# Editing a nanobody against a bacterial ChrR-like cupin domain-containing protein

The target is a ChrR-like cupin domain-containing protein from bacteria.

Target sequence: MTENNVEHQDQLVGRYVQMDEQDWVPFPDALCDGPITWKLLNVSPEMGAWTAIFDCPEGSSFNAHIHIGPGEYFLTKGKMSVRGGDDRGGATAVAPGYGYEPCNARHDQTYFHEDSEFYMTFLGPLNFIDPDGNTIALVTWQEVQGAWEAS

Starting nanobody, numbered sequentially along the chain: EVQLVESGGGLVQPGGSLRLSCAASGFTFPLKNMYWVRQAPGKGLEWVATINSGGTLTYYVDSVKGRFTISRDNAKKSLYLQMNSLRAEDTAVYYCARPAPATSGPRTIEGRYGYRGQGTLVTVSS

All structures and shifts in binding described here are computed predictions, and none has been checked by experiment.

## 1. N52D

The first variant carries N52D in CDR2, where Asn52 rests against the target's Gln109. Predicted binding is essentially unchanged, so the starting design remains the incumbent, the best design so far. Asp52 only grazes Gln109, which suggests that close contact here matters little.

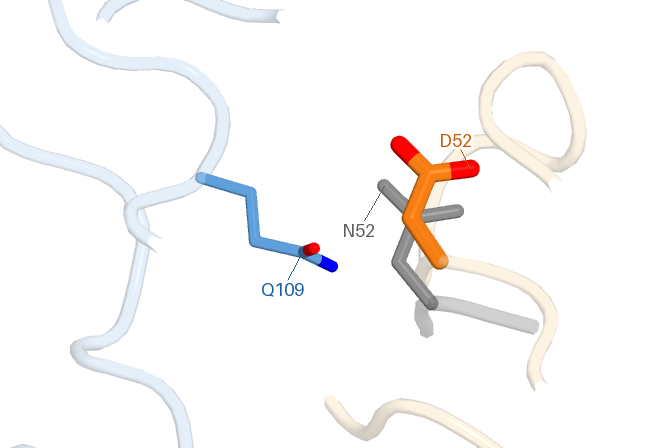
N52D beside target Gln109, with the old side chain in gray, the new one in orange and target residues in blue. The close-ups each come from a single predicted structure, whose polar contacts are dashed; the discussion ignores those that don't recur across predictions.

## 2. P30R

P30R replaces a CDR1 proline that has no lasting contact with the target. The variant is expected to be a stronger binder and becomes the incumbent.

Arg30 lies against the target's Asp130 and forms a salt bridge with it. Reaching this acid with a long, positive side chain probably outweighs the accompanying loss of a hydrogen bond between binder Tyr59 and target Gln109.

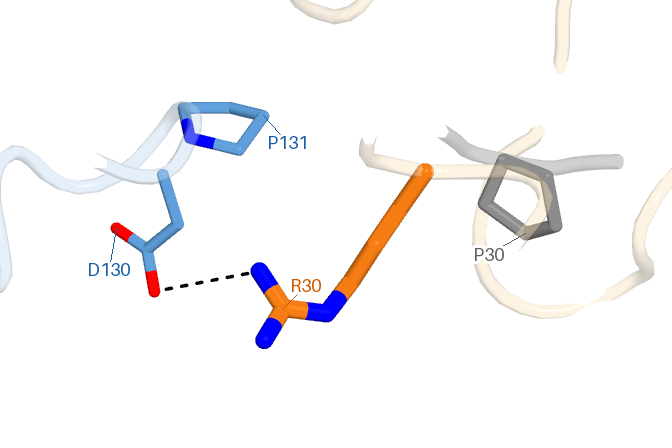
P30R with target Asp130 and Pro131.

## 3. T50Y

Thr50 in CDR2 sits against the target's Tyr111 and hydrogen-bonds to it. The edit T50Y is computed to be highly unfavorable and is discarded. No reliable bound structure emerges, so there are no new contacts to inspect. Tyrosine keeps a hydroxyl, but its ring may be too large for the space threonine occupies.

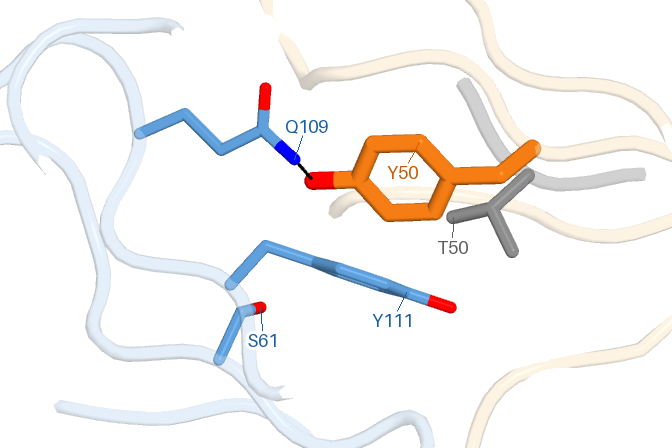
T50Y with target Ser61, Gln109 and Tyr111.

## 4. T103Y

T103Y enlarges a CDR3 threonine that just brushes the target's Pro26. By the model, this variant is far less likely to bind, and Thr103 stays. The nanobody can no longer be placed with confidence, perhaps because the ring crowds the target or reshapes the loop. A light contact need not mean spare room.

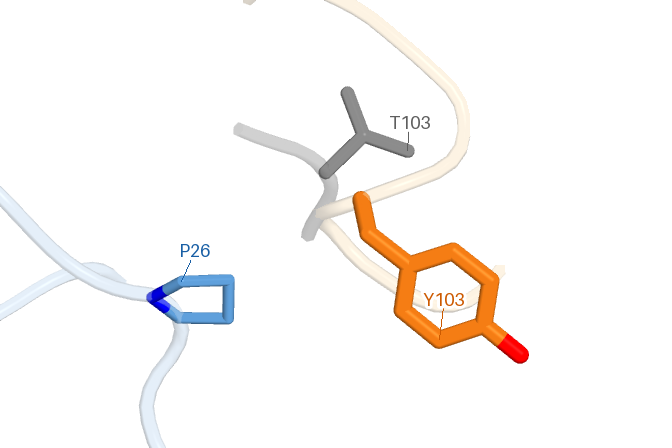
T103Y near target Pro26, overlaid on the earlier design's pose.

## 5. Y59F+A100V

Y59F+A100V alters two loops. Tyr59 in CDR2 lies against the target's Ser81, Tyr111 and His113, while Ala100 in CDR3 skims its Gly34 and Pro35. The result is a poorer predicted binder, and the pair is set aside.

Phe59 and Val100 keep those same contacts. Elsewhere, binder Asn33 loses its hydrogen bond to target Gln109 and binder Tyr35 its packing against target Gly59, although the binder's Thr103 and Arg112 gain contacts. The losses may explain the decline, but they cannot be assigned to either edit.

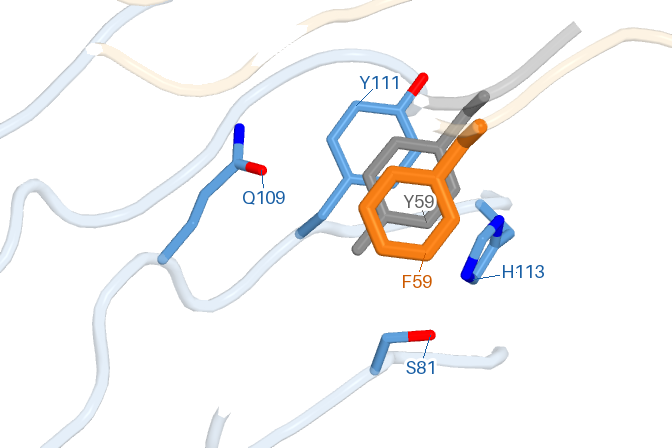
Y59F with target Ser81, Gln109, Tyr111 and His113.

## 6. P99S+R107Y

Both edits in P99S+R107Y fall in CDR3. Pro99 rests on the target's Asp33 and Gly34. Arg107 forms a salt bridge with the target's Asp55, hydrogen-bonds to its Thr37 and leans on its Pro57. Together the edits are expected to reduce affinity sharply, so the incumbent stands.

The model finds no convincing bound arrangement. Removing the positive charge opposite Asp55 is a plausible cause, though serine could also loosen the loop.

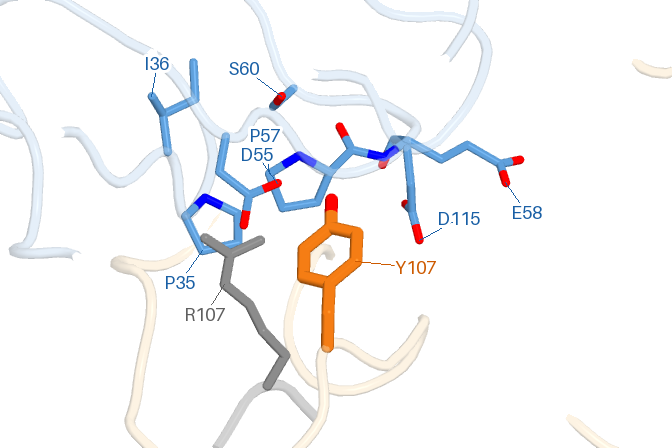
R107Y overlaid on the earlier design's pose, with target residues including Pro35, Asp55 and Pro57.

## 7. P99L

P99L changes only the CDR3 proline that rests on target Asp33 and Gly34. This variant is expected to be a much stronger binder and takes over as the incumbent, now carrying P30R+P99L.

Leu99 spans the target's Gly34, Gly59 and Ser60. Glycines leave their backbone exposed, and leucine probably has the reach and shape to cover that surface. The rest of CDR3 also gains: Thr103 meets target Pro26, Arg107 meets target Pro35, and Arg112 hydrogen-bonds to the backbone of target Glu58. These gains seem to outweigh CDR1's loss of packing against target Asp130 and of a hydrogen bond to the backbone of target Asp29.

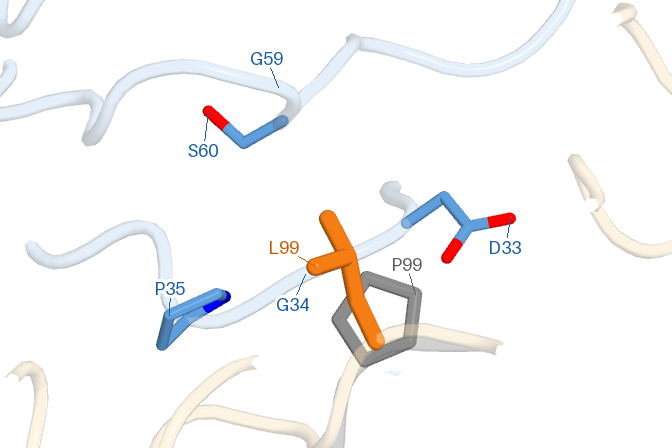
P99L with target Asp33, Gly34, Pro35, Gly59 and Ser60.

## 8. L31V

L31V shortens a CDR1 leucine in marginal contact with the target's Pro131. The edit is computed to be neutral and is not carried forward. Val31 makes a similarly faint contact with target Asp33, so neither side chain appears to contribute much.

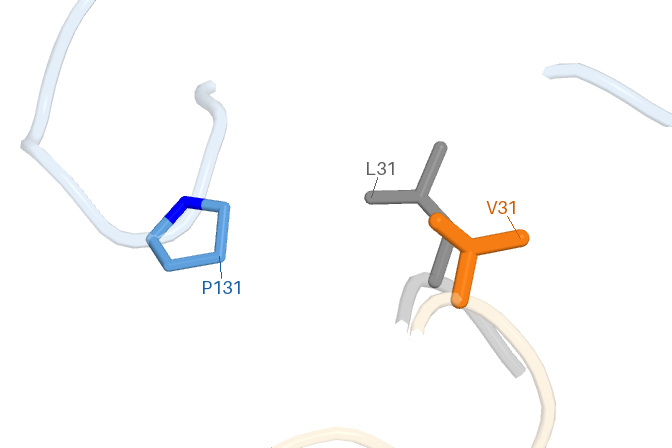
L31V beside target Pro131.

## 9. L99P+R112Y

L99P+R112Y restores proline where the binder's Leu99 covers target Gly34, Gly59 and Ser60, and also replaces Arg112 in CDR3. That arginine forms salt bridges with the target's Glu58 and Asp115, bonds to the Glu58 backbone and lies along target Pro35 and Pro57. The variant is a far poorer predicted binder and is dropped.

No dependable complex is obtained. Undoing P99L probably costs something, but earlier designs held a pose with Pro99, so losing an arginine that faces acidic residues likely adds to the damage.

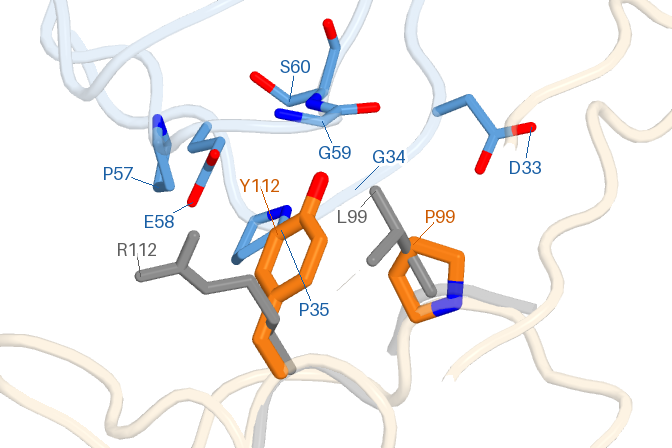
L99P+R112Y overlaid on the earlier design's pose, with target residues including Gly34, Pro57, Glu58 and Gly59.

## 10. T56D

Thr56 in CDR2 hydrogen-bonds through its backbone to the target's Arg88. With T56D, expected affinity stays about level, and the incumbent keeps threonine. Asp56 preserves the backbone bond and adds a salt bridge to Arg88, but it also sits near the target's Asp108. Attraction and repulsion may roughly cancel.

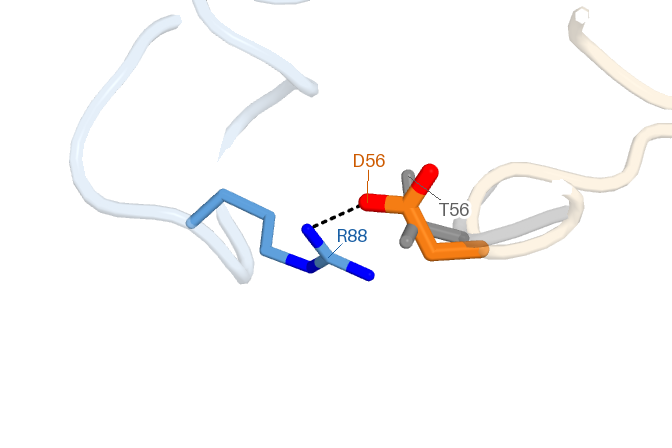
T56D beside target Arg88.

## 11. L99I+Y113T

L99I+Y113T edits two CDR3 residues: Leu99, which covers target Gly34, Gly59 and Ser60, and Tyr113, which grazes target Glu58 and Gly59. The variant is less likely to bind, by the model, and neither edit is kept.

Ile99 contacts target Asp33 and Gly34, as proline did, and Thr113 has no persistent partner. Binder Asn33 loses hydrogen bonds to target Asp33 and Gln109, while contacts shift around the binder's Tyr35, Asn52 and Thr56. Isoleucine branches closer to the backbone and may fit less well than leucine, although Y113T could share responsibility.

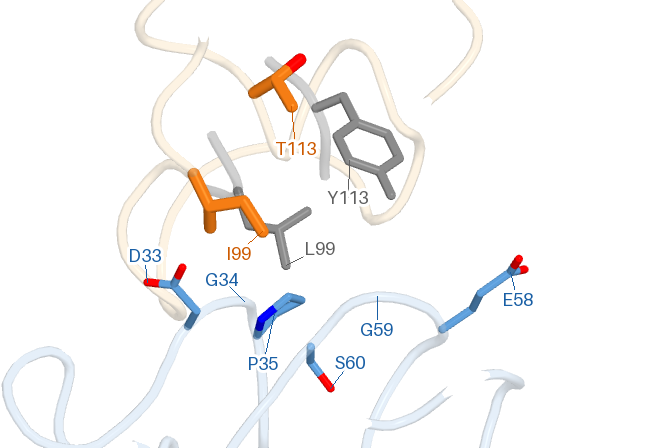
L99I+Y113T with target residues including Gly34, Glu58, Gly59 and Ser60.

## 12. R107F

In the incumbent, Arg107 of CDR3 pairs with the target's Asp55, lies against its Pro35 and Pro57, and hydrogen-bonds to the Pro35 backbone. R107F is expected to reduce affinity greatly, so arginine stays.

The bound position becomes uncertain. Phenylalanine could in principle stack against prolines, but it supplies neither charge nor side-chain hydrogen bonds. This suggests that arginine's polar end is important, in line with variant 6.

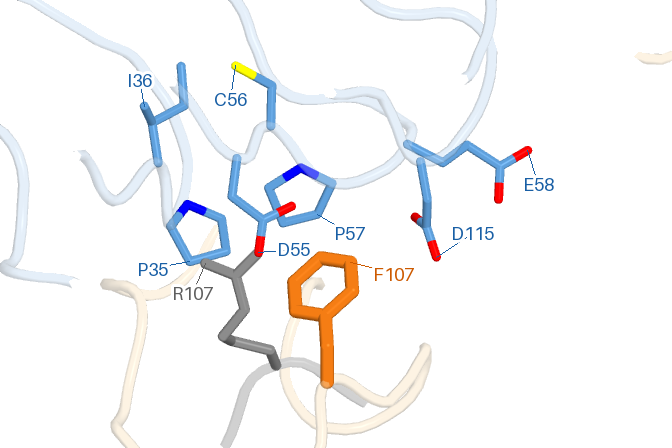
R107F overlaid on the earlier design's pose, with target residues including Pro35, Asp55 and Pro57.

## 13. L99N

L99N puts a polar side chain of similar size where the binder's Leu99 covers target Gly34, Gly59 and Ser60. A weaker binder is expected, and leucine is retained.

Asn99 sits against target Asp33 and Gly34 and hydrogen-bonds to the backbones of Gly34 and Gly59. Meanwhile, binder Arg112 loses its salt bridges and binder Tyr35 its packing against Gly59. New hydrogen bonds must repay the cost of shedding water, and here they apparently fail to replace leucine's nonpolar fit.

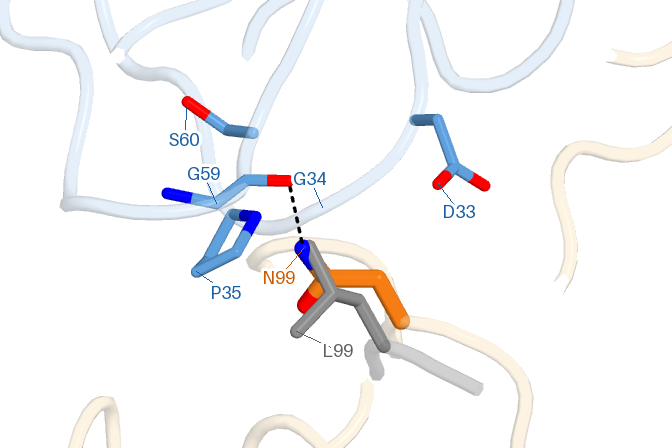
L99N with target Asp33, Gly34, Pro35, Gly59 and Ser60.

## 14. S53G+A100V

S53G+A100V changes Ser53 in CDR2, which brushes target Pro131, and Ala100 in CDR3, which skims target Gly34 and Pro35. The combination is computed to be favorable, and both edits join the incumbent.

The contacts do not explain why: both positions remain peripheral, and binder Arg112 even loses its salt bridge to target Glu58. An effect on loop shape is possible. A100V also appears in variant 5, a poorer predicted binder, and neither edit is tested alone, so the credit belongs to the pair.

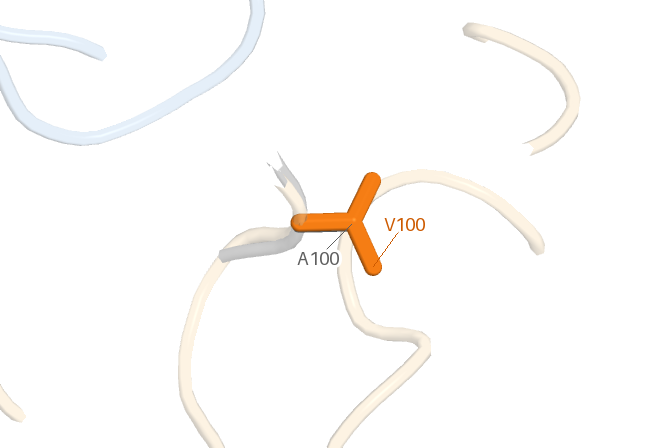
A100V, with no target residue near enough to be drawn.

## 15. K32D

K32D reverses the charge of a CDR1 lysine that forms a salt bridge with the target's Asp29. By the model, binding becomes much less likely, and the edit is rejected. No trustworthy pose remains, plausibly because an attraction has turned into repulsion between acids.

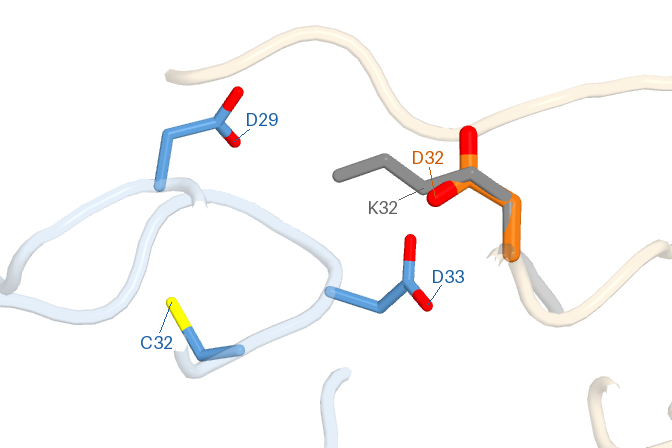
K32D overlaid on the earlier design's pose, with target Asp29, Cys32 and Asp33.

## 16. N33K

N33K replaces a CDR1 asparagine that hydrogen-bonds to the target's Ser61 and Gln109 and nestles against target Asp33, with a backbone hydrogen bond there too. The variant is expected to be a far weaker binder, leaving the incumbent in place.

The complex cannot be modelled with confidence. Despite the nearby acid, lysine is probably too long for this site, and it cannot both donate and accept hydrogen bonds as an amide does.

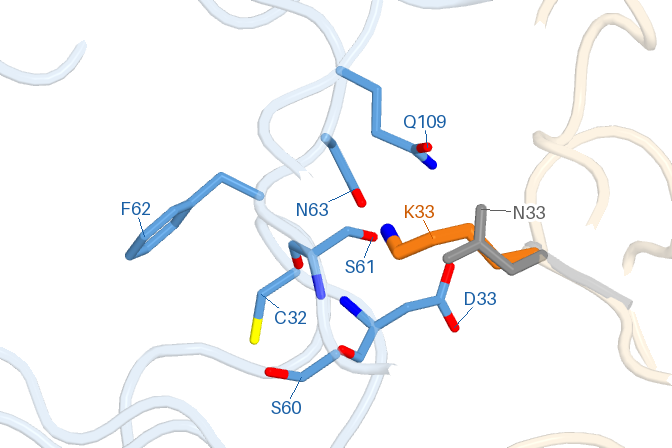
N33K overlaid on the earlier design's pose, with target residues including Asp33, Ser61 and Gln109.

## 17. K32I

K32I swaps the binder's Lys32, the salt-bridge partner of target Asp29, for a nonpolar residue. The edit is expected to reduce affinity and is not adopted.

Ile32 makes only glancing contact with target Asp33. Binder Arg30 also loses its bridge to target Asp130, and binder Leu57 its contact with target Asp108. Alongside K32D, this suggests that charge governs the position, since removing it costs less than reversing it.

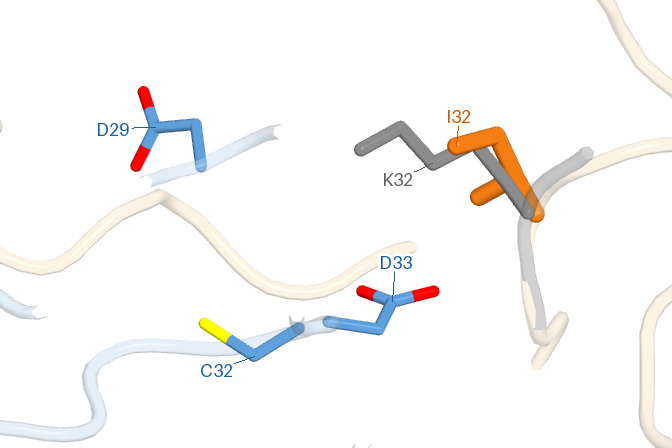
K32I with target Asp29, Cys32 and Asp33.

## The best design and what the target favors

The best design is variant 14, which carries P30R+S53G+P99L+A100V. It is a far better predicted binder than the starting nanobody, and its interface is modelled with confidence.

Final sequence: EVQLVESGGGLVQPGGSLRLSCAASGFTFRLKNMYWVRQAPGKGLEWVATINGGGTLTYYVDSVKGRFTISRDNAKKSLYLQMNSLRAEDTAVYYCARLVPATSGPRTIEGRYGYRGQGTLVTVSS

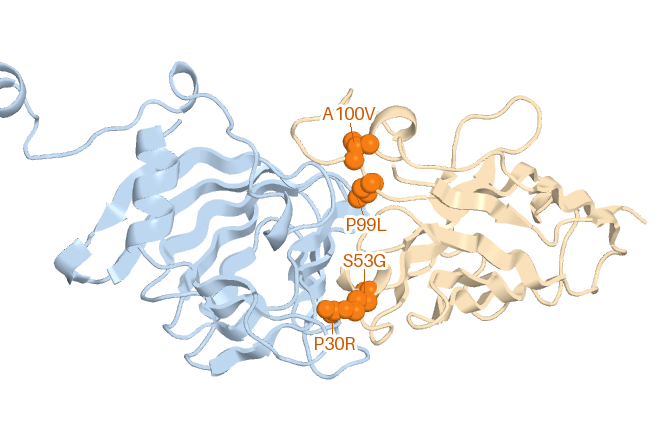
The whole final complex, with the target in pale blue, the binder in pale orange and side chains that differ from the start as orange spheres.

The predictions favor positive side chains opposite the target's acids: binder Arg30 at Asp130, Lys32 at Asp29, Arg107 at Asp55 and Arg112 at Asp115. Single edits support the first three, while the case for Arg112 rests on a paired edit.

They also favor leucine at binder position 99, covering the target's Gly34, Gly59 and Ser60, over proline, asparagine and possibly isoleucine. Compact polar residues suit binder positions 33 and 50, where asparagine bonds to target Ser61 and Gln109 and threonine to target Tyr111. The binder's Gly53 and Val100 are favored together, while the edits tried at 31, 52 and 56 make little difference.

The predictions argue against aromatic rings at binder positions 50, 103, 107 and probably 112, against lysine at 33, and against removing or reversing the positive charge at 32.